Researcher: The target is a DUF91 domain-containing protein from Brachyspira, possibly just one domain of it. The site lies mainly on strands and loops near its C-terminus, and the binder is a nanobody, numbered sequentially along its chain.

Target: MFFKSCKLLNLFDNIKKITRQSSYKVDTHDGKHNNQNSNRLEEIMAIEIFNQKSLNILGEVIDYQTPLKNKLEDKAGKIDIISYDKDNKIVYLLELKREDSKETMLRCVLEFFTYSKTLDKDKFLEDFNLPKDTKIKASPLVFFNGSQYKEMVEGDNKFLKQLMDKLDIEPFYITKNSNNNFKYHIIYDCSK

Starting nanobody: QVQLQESGGGLVQPGGSLRLSCAASGFTVSDYAVGWFRQAPGKEREFVAASFYGDVIINYADSVKGRFTISTDNAKNTVYLQMNSLNSGDTAVYYCAAGKKVYVKQFKPEQYDYWGQGTQVTVSS

Modelled complex:
């Protein structure tokens, strides 16, 4: 498995960087839900998380559904959530998975890491008025006790953990507070 | 200003019950990890129970599982520890603690940022 992981890393070196010509920061992202008839839970969750403004250790939520491309032929997607930890100067590019998602953690890691490598870092930081020395981290944001969490804590996954460490990808586990006013919390879990 | 105030301690006979309260001000308990620790004379402070984010996740020390129940009242911004079937080994000063960055599977006091003054629980025959 390590040799297959190394081959996969070499493929990432060939990923073409896609520079968005318009600002990465979209002025119409105001936290209002405008998608009638949408069944995309991750988009709804992203808006709800943006409106809550904070994600514990991940800092302030500064955008949602951040576009990576201007044109259809670029094929780049959107980043579900961006948060900024000002104390440590880390901006997090977070890929949400819904609570009932059955995707493997490996697929989550590879898909999102690809998107993070297409980003023009300097332009992104400038567009969001973030310090130029800000560290950018890409991370899956998956549910505590969901399928991806169980894969990490219950499975035989040492090679996956080694790959994630090499890519500097740390997963974050989210939970929903059912006992009061809405909200999402990041669970600190030593099992990662 | 963050404050935690414990109450409900006292003297109780073996097999008895007590309910401890931890009233919080300056923060919302459902945004924090709020836990109970205890310290018997001559011993180190040990973990008892913790409630994370308004009872979303609850952990107990093995020595109290099935006898103690932690719960949160969000309206009163208060965390409770219901202690049943008490024995002499439960005699200690009980401390409420709160922290924002507490790992759910680590039971170390240094992970908690705020502490109450403690309330004495004495179980005597």
């Amino acid at each position: 498995m390590f040799f297959k992981s190394c081959k996969l890393l070499n493929l990432f070196d060939n990923i073409k960087k896609i520079t968005r010509q318009s600002s990465y920061k979209v002025d119409t992202h105001d936290g209002k839900h405008n998608n009638q008839n949408s069944n995309r839970l991750e988009e709804i969750m992203a808006i709800e998380i943006f409106n809550q403004k904070s994600l514990n250790i991940l800092g302030e939520v500064i955008d949602y559904q951040t576009p990576l491309k201007n044109k259809l032929e670029d094929k780049a997607g959107k980043i579900d959530i961006i948060s900024y930890d000002k104390d440590n100067k880390i901006v997090y590019l977070l890929e949400l998975k819904r609570e009932d998602s059955k995707e493997t953690m490996l697929r989550c890691v590879l898909e999102f890491f690809t998107y993070s490598k297409t980003l023009d870092k300097d332009k992104f930081l400038e567009d969001f008025n973030l310090p130029k020395d800000t560290k950018i981290k890409a991370s899956p944001l998956v549910f505590f006790n969901g399928s991806q969490y169980k894969e990490m804590v219950e499975g035989d996954n040492k090679f996956l953990k080694q790959l994630m460490d090499k890519l500097d990808i740390e997963p974050f586990y989210i939970t929903k507070n059912s006992n009061n006013n809405f909200k999402y919390h990041i669970i600190y879990d030593c099992s990662k | 200003q963050v404050q935690l105030q414990e109450s409900g301690g006292g003297l109780v006979q073996p097999g008895g019950s007590l309910r401890l309260s931890c009233a919080a001000s300056g923060f919302t308990v459902s945004d924090y990890a709020v836990g109970w620790f205890r310290q018997a004379p001559g011993k180190e402070r040990e973990f008892v129970a913790a409630s994370f984010y308004g009872d979303v996740i609850i952990n107990y020390a093995d020595s109290v599982k099935g006898r103690f129940t932690i719960s949160t009242d969000n309206a009163k911004n208060t965390v409770y520890l219901q202690m049943n079937s008490l024995n002499s080994g439960d005699t200690a000063v009980y401390y409420c603690a709160a922290g924002k960055k507490v790992y759910v599977k680590q039971f170390k006091p240094e992970q908690y940022d705020y502490w109450g003054q403690g309330t004495q629980v004495t179980v005597s025959s």

Modeller: All structures and binding outcomes here are computed predictions, not assay measurements. Each mutant is compared with the parent, the best design so far. The starting nanobody has no reliable pose.

Researcher: Does K105G, in CDR3, make the nanobody a weaker binder?

Modeller: Yes, it is predicted to be weaker. Glycine removes a positive charge and adds flexibility, but neither version docks convincingly, so contacts offer no explanation.

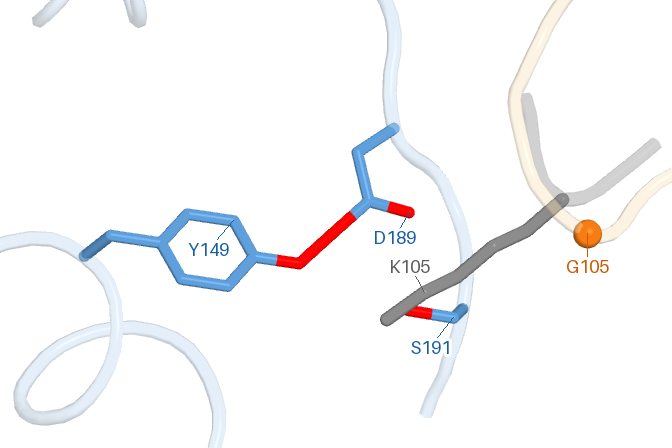
K105G near target Y149, D189 and S191, with the old side chain gray, the new one orange and target residues blue. Each close-up shows one of several predicted models, with close polar atoms joined by dashes; only those that persist from model to model count as bonds in the text.

Researcher: What happens to affinity with V56Y in CDR2?

Modeller: Predicted affinity falls. A large aromatic replaces a small branched side chain, and the pose stays uncertain.

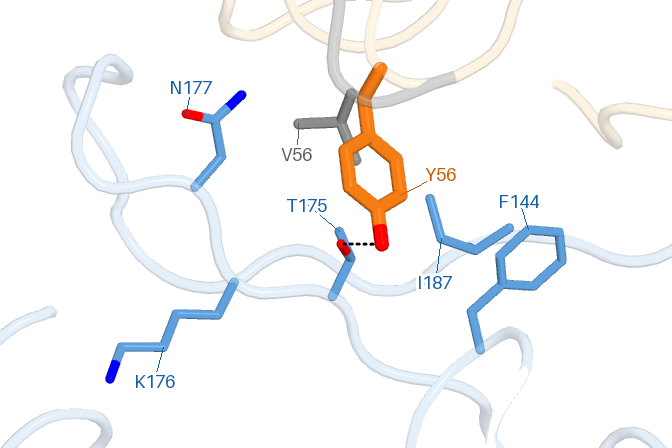
V56Y with target F144, T175, K176, N177 and I187.

Researcher: Is I57S, next door, deleterious?

Modeller: Yes, in the prediction. Serine gives up hydrophobic surface, though there is still no trustworthy interface to interpret.

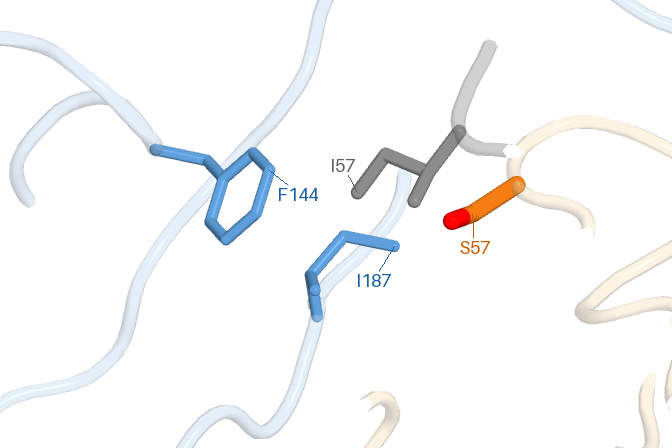
I57S with target F144 and I187.

Researcher: Does K101I in CDR3 weaken binding?

Modeller: Yes, modelled binding is weaker. Trading a flexible, charged side chain for a branched hydrophobe leaves the placement unresolved.

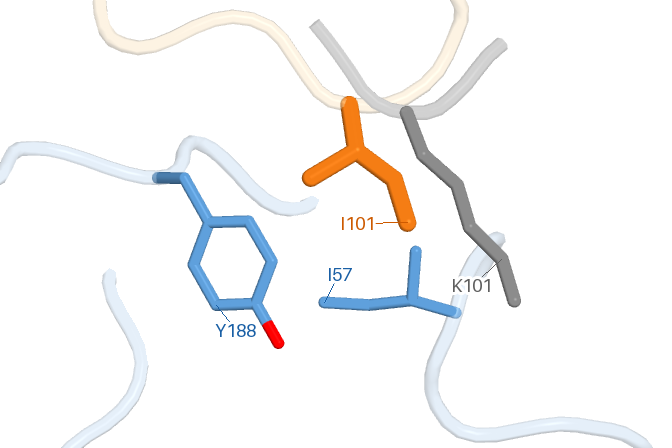
K101I with target I57 and Y188.

Researcher: How does affinity respond to Q106F in CDR3?

Modeller: It is expected to fall. Replacing the polar amide with a ring brings no dependable pose, so the starting sequence remains the parent.

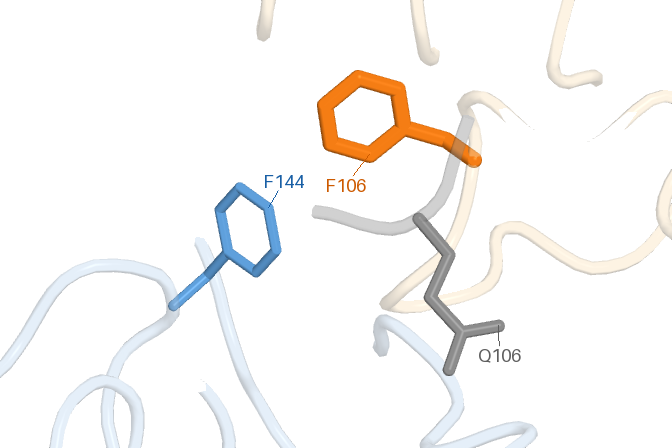
Q106F with target F144, the old binder overlaid on the new pose.

Researcher: Is I57V/V104I, spanning CDR2 and CDR3, deleterious?

Modeller: No, it is predicted to be strongly advantageous and becomes the parent. A credible pose appears, with binder V57 against target F144. Binder I104 rests on target F144, I187 and D189 and forms a backbone-to-backbone hydrogen bond with Y188. Shortening one aliphatic side chain and lengthening the other may suit this hydrophobic patch, but neither can be credited alone.

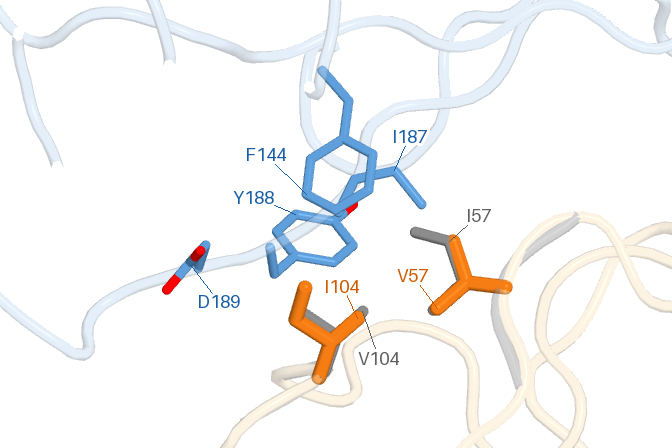
I57V/V104I with target F144, I187, Y188 and D189.

Researcher: Does Y53F in CDR2 make this parent a weaker binder?

Modeller: Yes, computed binding weakens. Both rings lie against target H185, I186 and I187. Phenylalanine lacks the hydroxyl that bonds to the target's I186 backbone, and the binder's backbone bond to target N180 also goes. Those losses may matter in this parent.

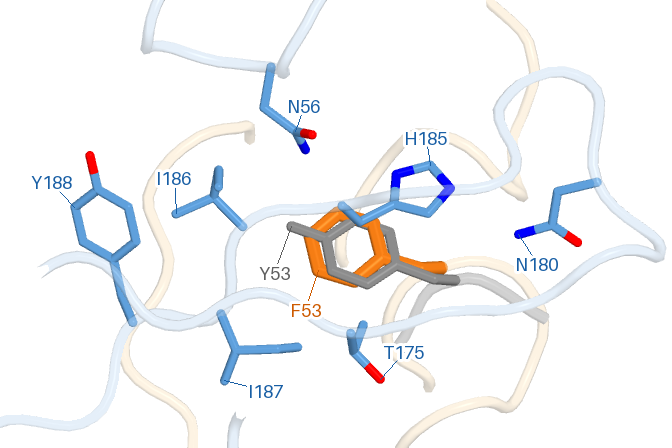
Y53F with target N56, T175, N180 and H185 through Y188.

Researcher: What does G54V in CDR2 do to affinity?

Modeller: Predicted affinity drops. Glycine grazes target N177, whereas valine grazes N179. Binder D31 loses its packing against target H185, and binder Y53 against I186, suggesting that added bulk displaces the neighbouring residues.

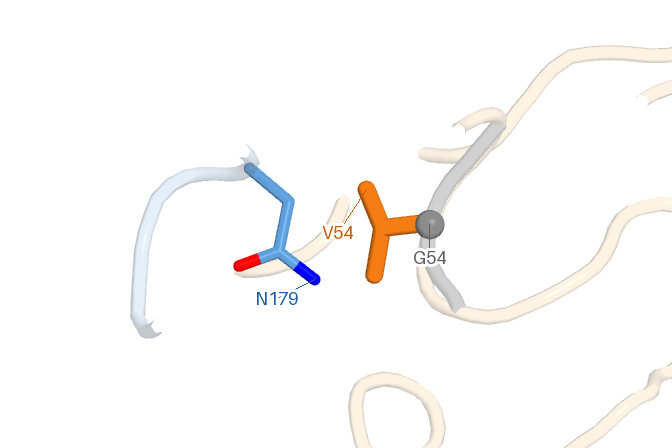
G54V with target N179, the old binder overlaid on the new pose.

Researcher: Is G99S in CDR3 harmful?

Modeller: No, it is modelled as advantageous and is carried forward. Neither residue touches the target consistently, but the contacts around it shift. Binder K100 gains target I57, binder I104 gains Y149, and binder V102 forms a backbone bond with Y188. Lost are binder K105's salt bridge and Y103's packing with target D189, and binder D31's packing with H185. Serine, being less flexible, may favor a different loop shape.

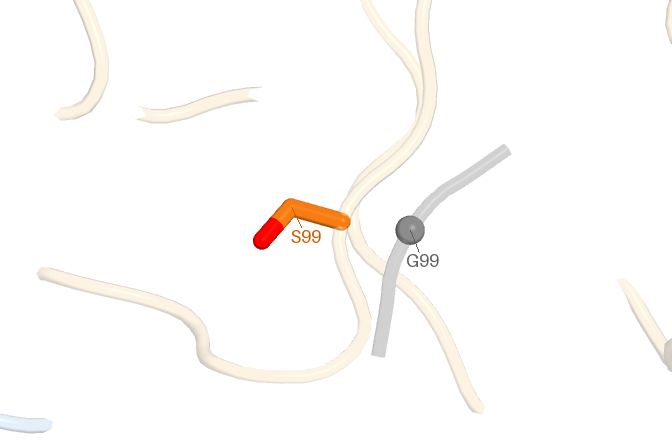
G99S, with no target residue close enough to draw.

Researcher: Does V57I/Q106G, in CDR2 and CDR3, weaken binding?

Modeller: Yes, according to the prediction. Binder residue 57 moves from target F144 to I187, and G106 brushes target C190 where glutamine had no stable contact. Binder S30 and Y53 gain backbone bonds to target N179, and V102 gains packing on I187. However, binder D31 loses its hydrogen bond to target H185, V56 leaves T175, and I104 leaves Y149. Either substitution could drive this rearrangement.

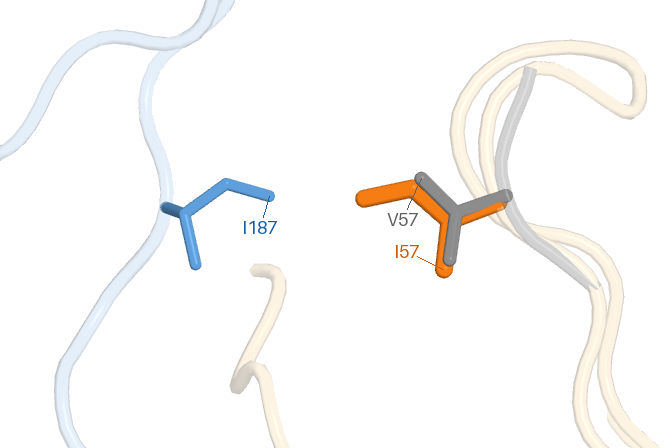
V57I with target I187, the old binder overlaid on the new pose.

Researcher: What happens to affinity with Y53F now that the parent carries S99?

Modeller: Predicted affinity rises, and this mutant becomes the parent. The ring keeps target H185, I186 and I187, while losing the bond to the I186 backbone and its own backbone bond, here to N177. Contacts don't explain the reversal. The two parents differ only by G99S, so the hydroxyl's value seems to depend on how CDR3 sits.

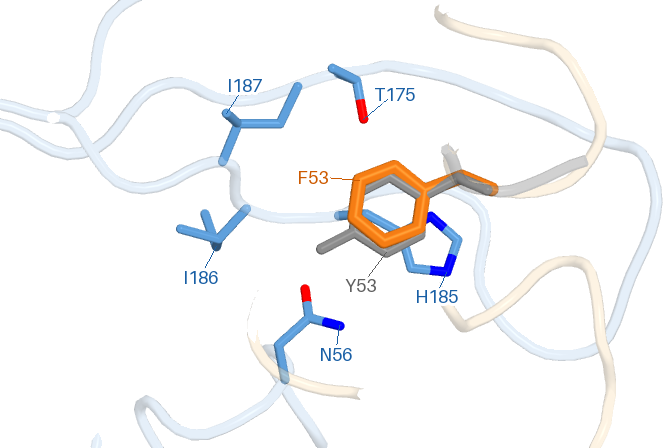
Y53F with target N56, T175, H185, I186 and I187.

Researcher: Is S30T in CDR1 deleterious?

Modeller: No, it is predicted to be roughly neutral, so S30 stays. Both small polar residues lie against target N180. Threonine adds a backbone hydrogen bond there without evident benefit.

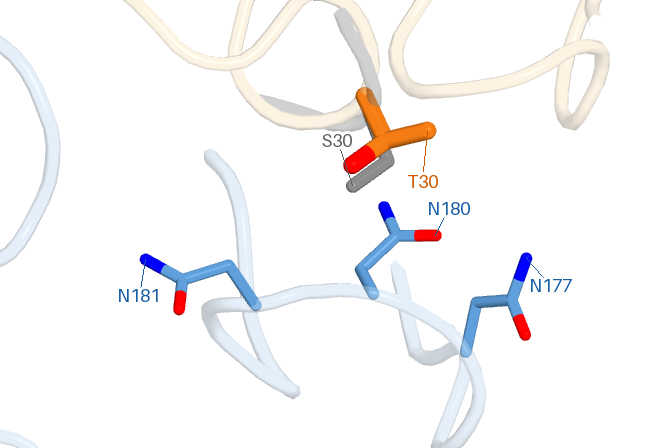
S30T with target N177, N180 and N181.

Researcher: Does G54R/K101V, in CDR2 and CDR3, make a weaker binder?

Modeller: Yes, far weaker in the model, and the reliable pose is gone. In the parent, G54 skims target N177 and K101 lies against target I57 and Y188. Arginine may crowd the target's loop, consistent with G54V, and valine may lack lysine's reach. Their effects cannot be separated.

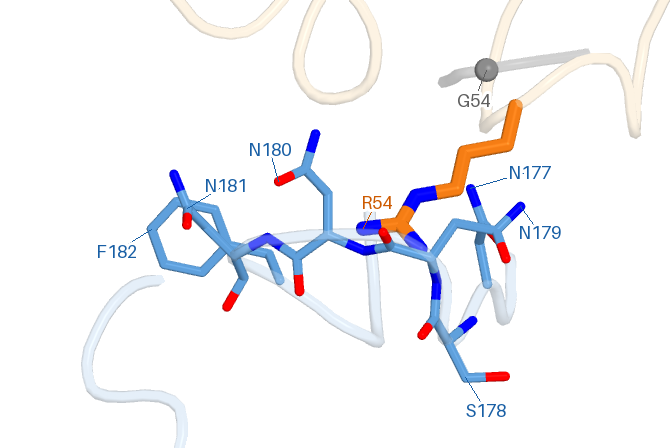
G54R with target N177 through F182, the mutant overlaid on the parent's pose.

Researcher: How does affinity change with V102T in CDR3?

Modeller: Computed affinity falls sharply. The backbone bond with target Y188 survives, so the contacts don't account for it. Threonine has valine's shape with a hydroxyl replacing a methyl, which may be costly near the target's hydrophobic I186 and I187.

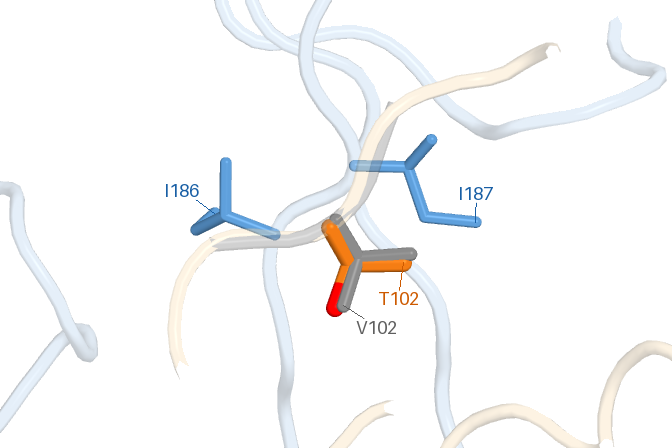
V102T with target I186 and I187.

Researcher: Is K100Y in CDR3 detrimental?

Modeller: No, it is expected to be about neutral and is not kept. Tyrosine retains lysine's packing on target I57 and adds N56. Binder S30 gains a backbone bond to target H185, and D31 a salt bridge with K183. Meanwhile binder D31 loses target F182 and F53 loses I186, perhaps cancelling the gains.

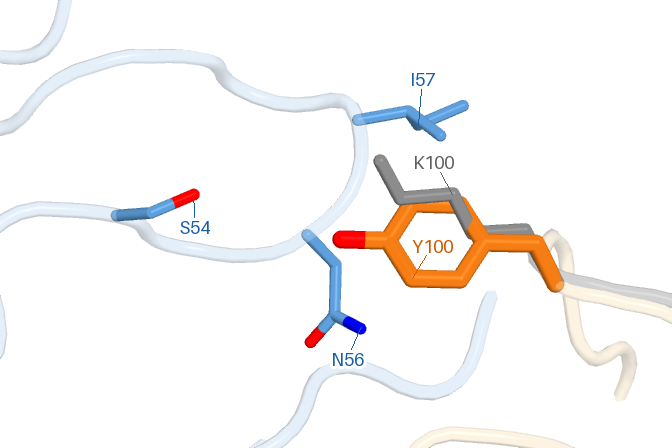
K100Y with target S54, N56 and I57.

Researcher: Does K100S weaken binding?

Modeller: No, predicted binding is essentially unchanged, and the parent stands. Serine only brushes target N56 and I57, and binder F53 again loses target I186. Neither lysine's charge nor its length seems essential here.

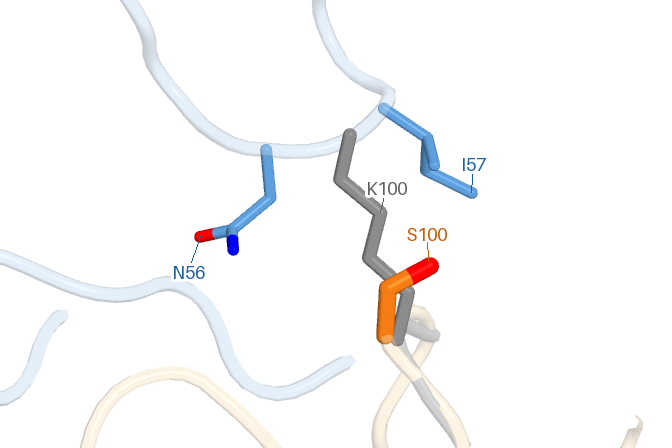
K100S with target N56 and I57.

Researcher: What happens to affinity with K100F/Q111T, both in CDR3?

Modeller: Modelled affinity falls. Binder F100 exchanges packing on target I57 for a backbone bond to N56, and T111 loses glutamine's faint touch on target S191. Binder V56 leaves target T175 and F53 leaves I186. That I186 loss also occurs in the neutral K100 mutants, so it is unlikely to be the whole cause, and neither substitution can be singled out.

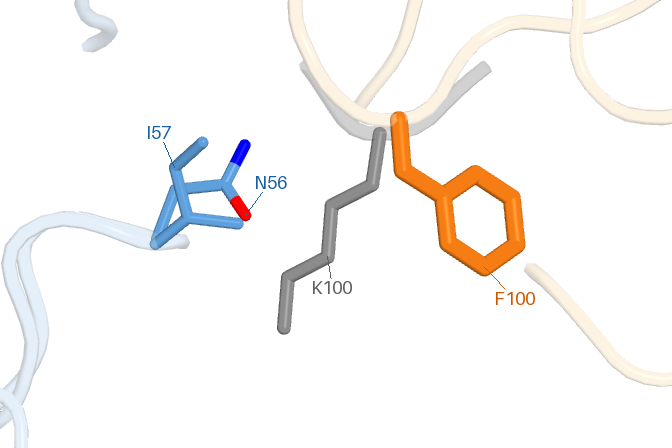
K100F with target N56 and I57.

Researcher: Which design comes out best overall?

Modeller: The one carrying Y53F/I57V/G99S/V104I. It is predicted to bind far better than the start, with moderate confidence in its interface.

Its sequence: QVQLQESGGGLVQPGGSLRLSCAASGFTVSDYAVGWFRQAPGKEREFVAASFFGDVVINYADSVKGRFTISTDNAKNTVYLQMNSLNSGDTAVYYCAASKKVYIKQFKPEQYDYWGQGTQVTVSS

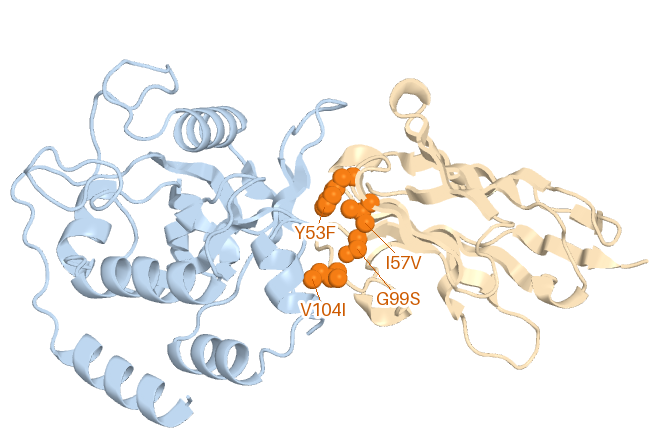
The final complex, with the target pale blue, the binder pale orange and substituted side chains as orange spheres.

Researcher: What does this target want from a binder?

Modeller: The predictions favor hydrophobic packing around a backbone pairing with target Y188, made by binder V102 and I104. The aliphatic I104 also meets target Y149, Y173, I187 and D189. Beside it, the binder's aromatic Y103 covers target Y188, C190 and S191, and its long K101 reaches target I57 and Y188. Serine at 99 appears to support this loop indirectly.

In CDR2 they favor a ring at 53 against target H185 through I187, preferably phenylalanine once S99 is present, with compact valines at 56 against target T175 and N177 and at 57 against F144. In CDR1, binder D31 hydrogen-bonds to target H185, and position 30 accepts serine or threonine. Binder position 100 tolerates lysine, tyrosine or serine.

They disfavor bulk at binder position 54, threonine at 102, and shifts that gain hydrogen bonds while pulling binder V56 off target T175 or I104 off Y149.